# A minibinder interface on a tRNA-binding protein

A phenylalanine in the amino-terminal loop is the most distinctive residue of the site considered here, on a tRNA-binding protein from the Bacteroidota/Chlorobiota group. All structures and binding outcomes described are computational predictions, not experimental measurements.

Target sequence: MDFTAYPLRVGTVAEAEVADGALRLVVDLGGGDRRTTTAHITERYTPEAVIGRQVAVVLDPPGAVQGEVVVLAAVSPEYGAVLLRPDADVPDGTAIV

Starting minibinder, of 83 residues: SLIGKEEATLVIEVEEGDEPNDWSVTIYIDGEEVESFDAKDMSREDVIDKAALLKIILINVLYNMFGVPVVKSTLKVKFKGEN

Predicted starting complex, target first:
């Protein structure tokens, strides 16, 4: 682990399913780049509620299996996790700088 | 190991190394060191900014990927000649 880079990108949830009490997501980053993640967000989100939604992700975060991402959320004990997304649609893979 | 944890306390400790702009970074979960690494050729301001970003990323990894809420997170910075 180091500080080199944790790229932040916009992607679209292309697939979602319930697995082991969480959502397993496939996130499309454009150009044929599709990444997977697990997101413990079932208290607020169903698969159909997230499919087609753009999300903010960090690529290859600490502790992830190769090629995974982590979805970014505003988190609180009061409301759980609320996914972050761009205010308007942008191309998949767009960098967040 | 994160298996079986219902919640976590996260500490990132940044300590100035022997040379200026060299740092040691250590990550603790529930008081146990889980990772450490060096950060070289970084100003004090830059290492603090990067460590703050890493804290946000780790909170999201623990919560979203592993289902472990972080109930307390702390960034500690220690400079040479200070306690």
């Amino acid at each position: 682990m180091d500080f080199t880079a944790y790229p932040l990108r916009v992607g679209t949830v292309a697939e979602a399913e319930v697995a082991d009490g969480a959502l397993r997501l496939v996130v499309d980053l454009g150009g044929g780049d599709r990444r997977t993640t697990t997101a413990h967000i079932t208290e607020r989100y169903t698969p159909e509620a997230v499919i087609g939604r753009q999300v903010a992700v960090v690529l290859d975060p600490p502790g992830a299996v190769q090629g995974e991402v982590v979805v970014l959320a505003a988190v609180s004990p009061e409301y759980g996790a609320v996914l972050l997304r761009p205010d308007a649609d942008v191309p998949d893979g767009t960098a967040i700088v | 190991s994160l298996i079986g944890k219902e919640e976590a306390t996260l500490v990132i400790e940044v300590e100035e190394g022997d040379e200026p702009n060299d740092w040691s970074v250590t990550i603790y979960i529930d008081g146990e060191e889980v990772e450490s690494f060096d950060a070289k050729d970084m100003s004090r301001e830059d290492v603090i900014d990067k460590a703050a970003l890493l804290k946000i990323i780790l909170i999201n990894v623990l919560y979203n990927m592993f289902g472990v809420p972080v109930v307390k997170s702390t960034l500690k910075v220690k400079f040479k000649g200070e306690n």

The starting binder surrounds target F3 with side chains from strands 2 and 3, a loop and its helix. The helix continues past target Y6 and P62 and ends near target H40 and the segment from V70 to V75. Each mutant is made from, and compared with, the best design so far, called the incumbent. Mutated positions always belong to the binder.

## Strand 3 and the end of the helix

The first mutation is F to W at position 37, and the predicted hold on the target is neither tighter nor looser. On strand 3, phenylalanine lies against target M1, D2 and F3. Tryptophan keeps D2 and F3 but loses M1, as do binder I27 and E35, while binder I57 leaves target P62. Another aromatic ring seems an adequate substitute, but the incumbent stays.

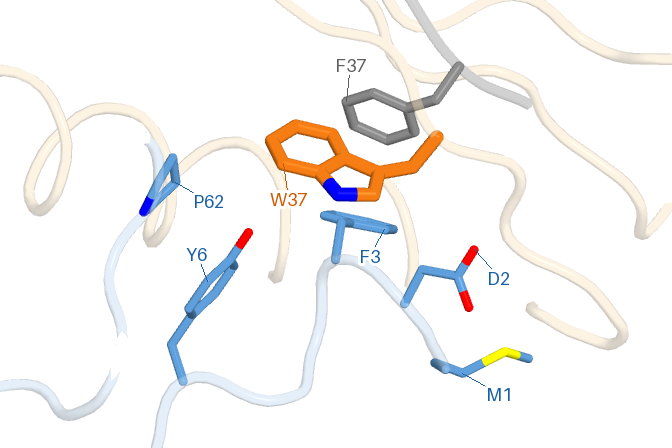
F to W at position 37, with the old side chain in gray, the new one in orange, and target M1, D2, F3, Y6 and P62 in blue. In every panel, a dashed line is a polar contact in that particular model; only those that persist from model to model count as bonds in the text.

In the mutant with M to N at position 65, predicted recognition of the target is far poorer than in the incumbent. Methionine, near the end of the helix, rests on target A64 and V70, whereas asparagine only grazes T37, T38, H40 and V70. Binder N64 also shifts its packing from target V71 to A39. A short polar amide probably cannot cover this nonpolar patch, and methionine is retained.

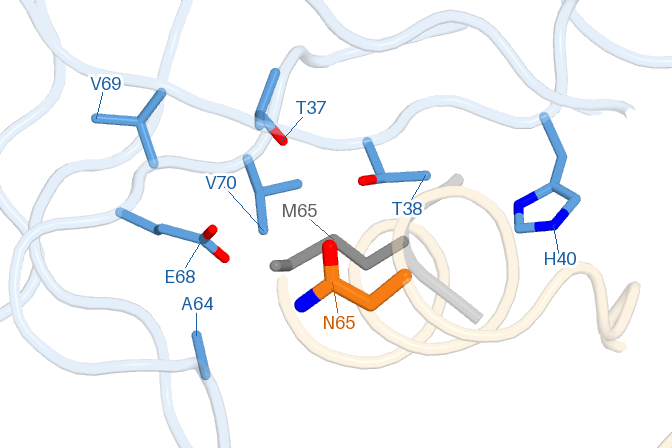
M to N at position 65, beside target T37, T38, H40, A64 and V70.

Introduced into this binder, N to W at position 60 is a severe setback for predicted binding. From the helix, asparagine contacts target L72 and hydrogen bonds to the backbone of A73. The mutant cannot be placed reliably on the target and is discarded. Its contacts are unknown, though the indole may be too bulky so near the target backbone.

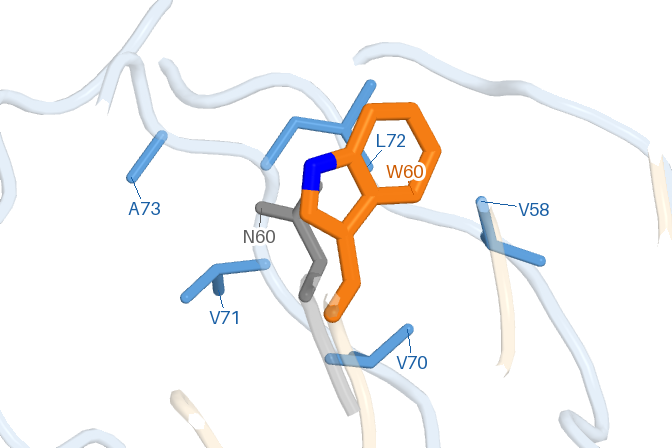
N to W at position 60, beside target V58, V70, L72 and A73.

M to F at position 65 appears to have essentially no effect on modelled binding. The ring keeps target A64, exchanges V70 for T37, T38 and E68, and comes with a hydrogen bond from its backbone to target H40. Binder F66 also settles against target G63. Taken with the asparagine result, this suggests that nonpolar bulk matters more here than exact shape. The incumbent is unchanged.

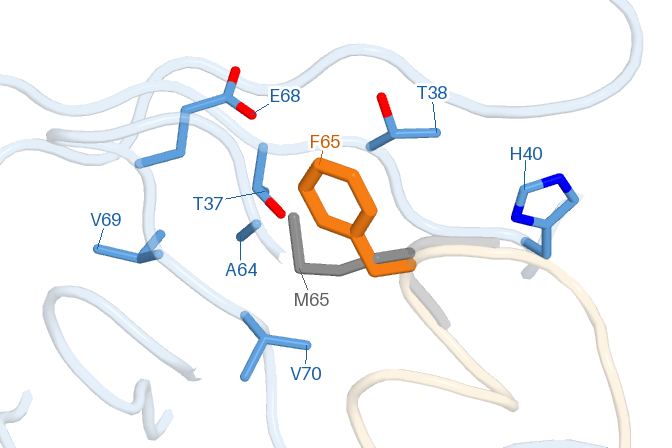
M to F at position 65, beside target T37, T38, H40, A64 and E68.

Relative to the incumbent, Y to A at position 63 is predicted to bind better. Tyrosine extends from the helix to target V75, G80 and A81, while alanine only brushes H40 and V75, and binder N64 loses its packing against target V71. These reduced contacts do not explain the gain, although removing the ring might let the helix sit more comfortably. The mutant becomes the incumbent.

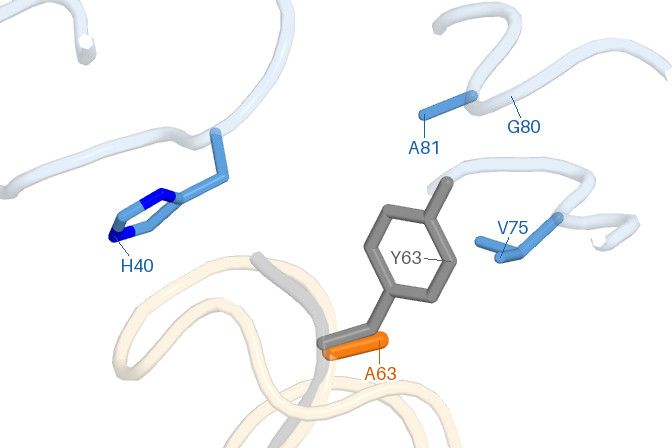
Y to A at position 63, beside target H40, V75, G80 and A81.

## Around target F3 and the P62 loop

The next mutation is A to L at position 39, and the predicted hold is looser. Both side chains reach target F3 from strand 3, but with leucine present, binder V25 and V47 lose F3 and binder F37 loses target D2. The larger residue probably crowds the pocket that receives the ring, and alanine stays.

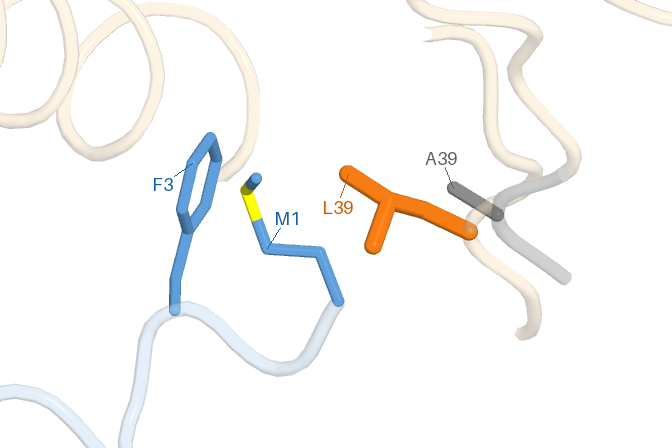
A to L at position 39, beside target M1 and F3.

With I to R at position 27, computed recognition is poorer than in the incumbent. Isoleucine on strand 2 meets target M1, whereas arginine makes only glancing contact with P62. Binder A51 also loses target F3, and binder I57 loses target P62. A charged group is presumably a poor partner for the methionine side chain, and the mutation is dropped.

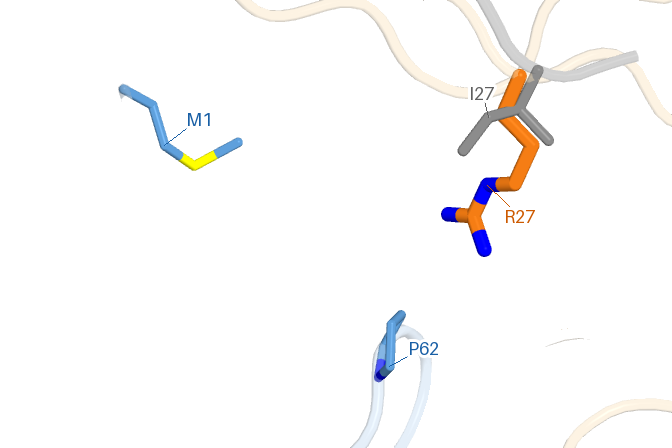
I to R at position 27, beside target M1 and P62.

Placed in the helix, L to H at position 54 is a setback for predicted binding. Histidine touches target F3 and Y6 just as leucine does in the incumbent, although binder V47 loses F3. The likely cost is a flat, polar imidazole where an aliphatic group suits the target's rings better. Leucine is kept.

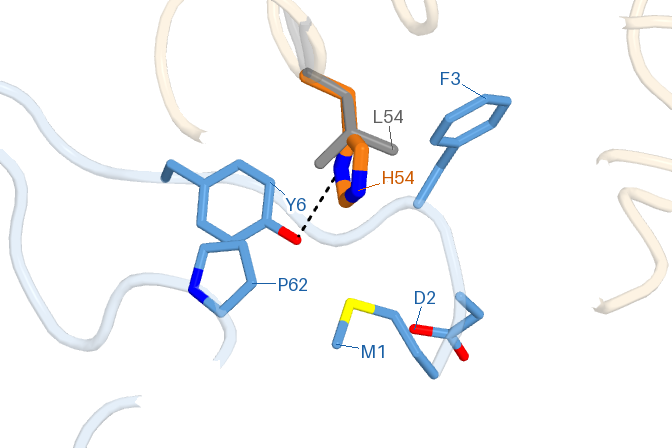
L to H at position 54, beside target F3, Y6 and P62.

F to Y at position 66 appears to leave modelled binding about the same. At the end of the helix, phenylalanine only skims target H40 and G63, and tyrosine adds a hydrogen bond to the G63 backbone. That bond may merely replace one with water, and it is not carried forward.

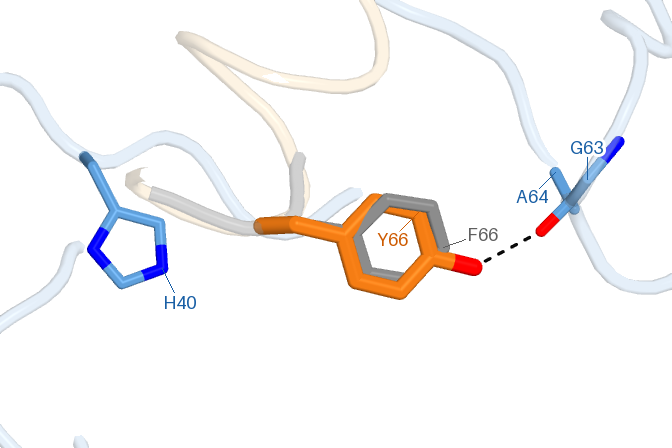
F to Y at position 66, beside target H40, G63 and A64.

Compared with the incumbent, V to K at position 25 is expected to bind worse. Valine on strand 2 lines the pocket for target F3, but lysine finds no lasting partner. Binder M42 and V47 lose F3 as well, and binder F37 loses target D2. A long, charged side chain seems to disturb the wider hydrophobic cluster, so valine remains.

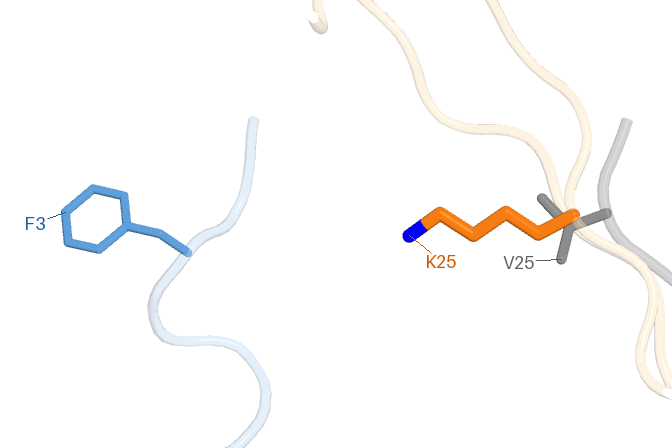
V to K at position 25, beside target F3.

The mutation that follows is I to P at position 57, and the predicted hold is far looser. Isoleucine spans target Y6, V58 and P62. Proline keeps Y6 and P62 but loses V58, while binder N60 gains target V70. Because proline lacks the amide hydrogen that a helix needs, backbone strain may add to the cost of lost packing. The mutant is set aside.

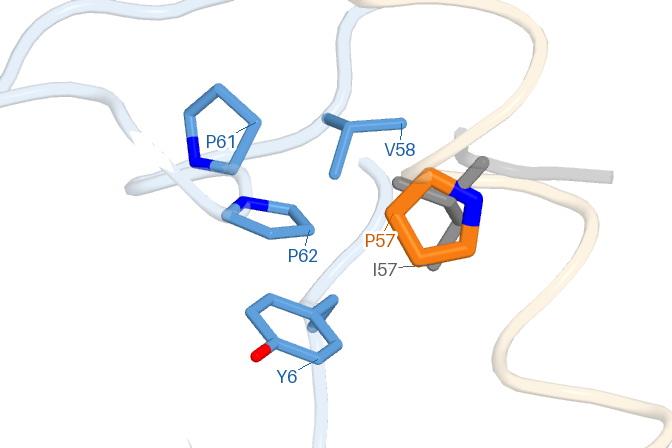
I to P at position 57, beside target Y6, V58, P61 and P62.

In the mutant carrying F to R at position 37, predicted recognition falls below that of the incumbent. Of target M1, D2 and F3, arginine retains only M1. Contacts also disappear between binder E35 and target M1, binder A51 and target F3, and binder I57 and target P62. No salt bridge to the nearby D2 emerges, and the pocket probably misses its aromatic wall. Phenylalanine stays.

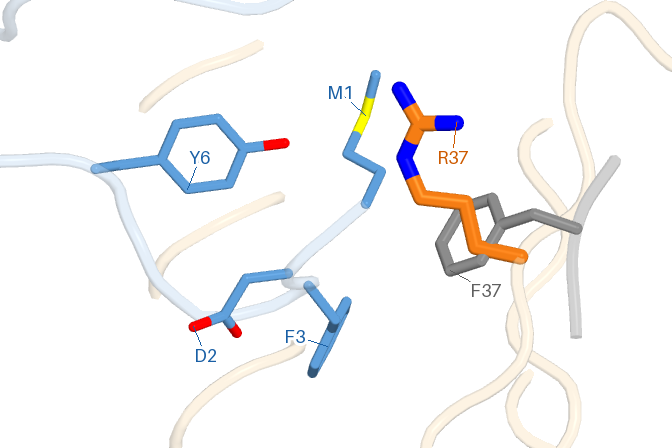
F to R at position 37, beside target M1, D2, F3 and Y6.

## Target backbone contacts and the pocket wall

Introduced into the incumbent, N to P at position 64 is a major setback for computed binding. This helical asparagine forms a main-chain hydrogen bond with the backbone of target H40 and also bonds to the backbone of target V71. No trustworthy arrangement of the mutant complex emerges, and it is rejected. Proline plausibly distorts the turn that presents the binder backbone to H40.

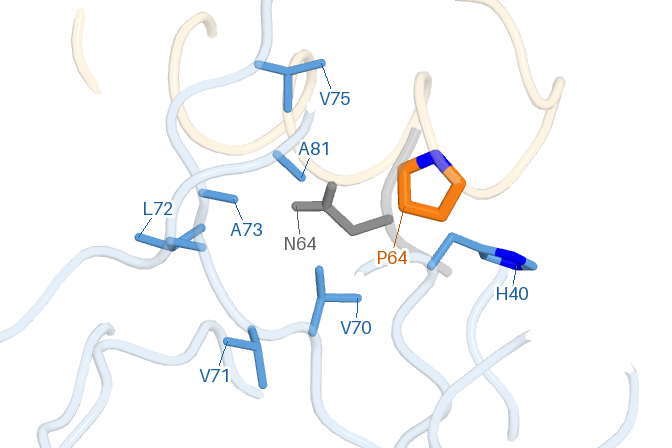
N to P at position 64, beside target H40, V70, V71 and A73.

N to Q at position 60 appears to improve predicted binding. Glutamine preserves both the contact with target L72 and the hydrogen bond to the A73 backbone. Further along the helix, binder K50 gains a hydrogen bond to the backbone of target T4, binder L53 meets target Y6, and binder L54 meets target P62. An extra methylene may let the helix settle while keeping the amide that tryptophan lacks. This mutant, which also carries A63, becomes the incumbent.

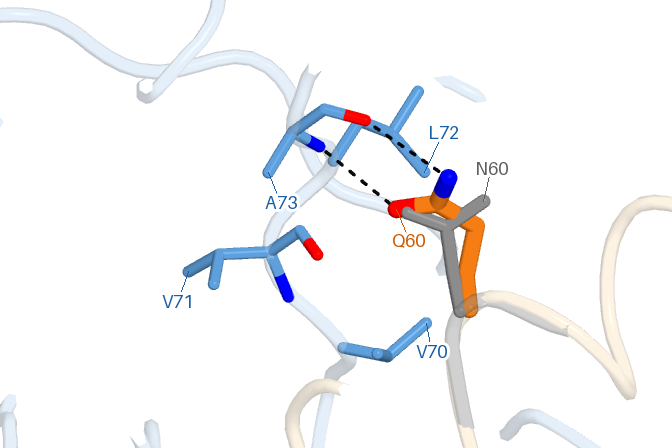
N to Q at position 60, beside target V70, V71, L72 and A73.

Relative to this incumbent, F to L at position 37 is predicted to bind far worse. Leucine still touches target M1 and F3 and loses only D2, which hardly accounts for so large a penalty. Since tryptophan is tolerated while arginine and leucine are not, the position seems to need a broad aromatic face beyond simple hydrophobicity. The mutation is not kept.

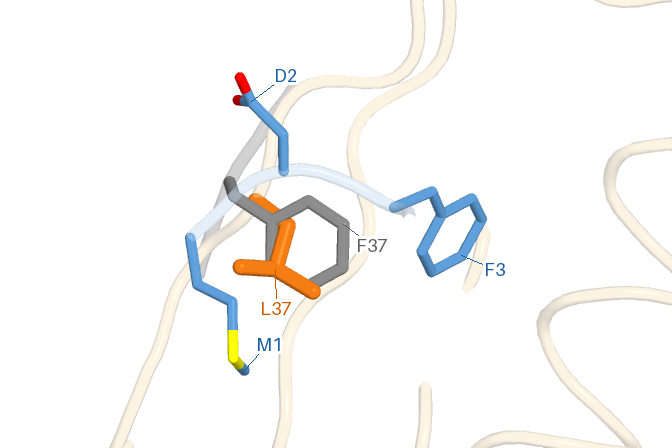
F to L at position 37, beside target M1, D2 and F3.

The next mutation is N to M at position 64, and the predicted hold is tighter. Methionine maintains main-chain hydrogen bonding with target H40, gives up the bond to the V71 backbone, and nestles against target I41, V71 and A73. Nonpolar packing probably outweighs the lost polar contact, and methionine, unlike proline, sits readily in a helix. The mutation is adopted.

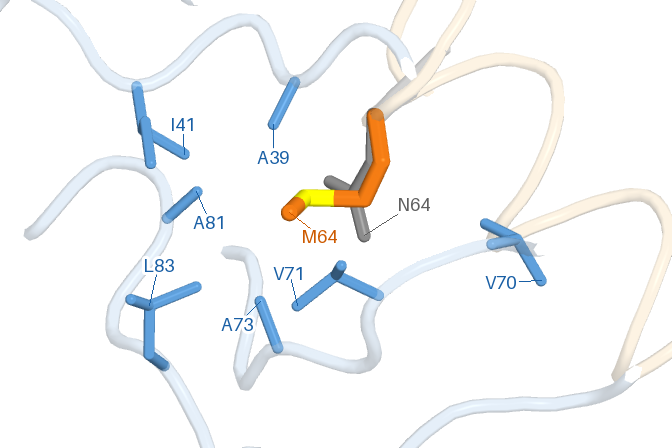
N to M at position 64, beside target I41, V71, A73 and L83.

## The interface as a whole

The best design combines Y to A at position 63, N to Q at position 60 and N to M at position 64. It is predicted to bind far better than the starting design, and its interface is modelled with confidence.

Final sequence: SLIGKEEATLVIEVEEGDEPNDWSVTIYIDGEEVESFDAKDMSREDVIDKAALLKIILIQVLAMMFGVPVVKSTLKVKFKGEN

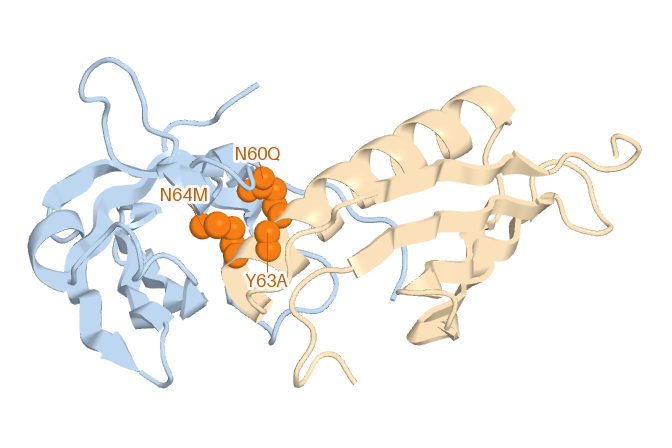
The final complex, with the target in pale blue, the binder in pale orange, and side chains that differ from the start as orange spheres.

The predictions favor a binder that encloses target F3 and neighboring M1 in a closely fitted nonpolar pocket. This calls for an aromatic ring at binder position 37, a small residue at 39, and aliphatic side chains at 25, 27 and 54. Isoleucine at 57 extends that surface across target Y6, V58 and P62.

Toward the end of the helix, they favor glutamine at 60 to bond with the backbone of target A73, alanine over tyrosine at 63, and methionine at 64, whose side chain reaches target I41, V71 and A73 while its backbone engages H40. Position 65 is best served by a large nonpolar residue, either methionine or phenylalanine, and an added hydroxyl at 66 brings no evident benefit.

The same predictions argue against charged or polar residues in the pocket, leucine at 37 or 39, tryptophan at 60, a short amide at 65, and proline at helix positions 57 and 64.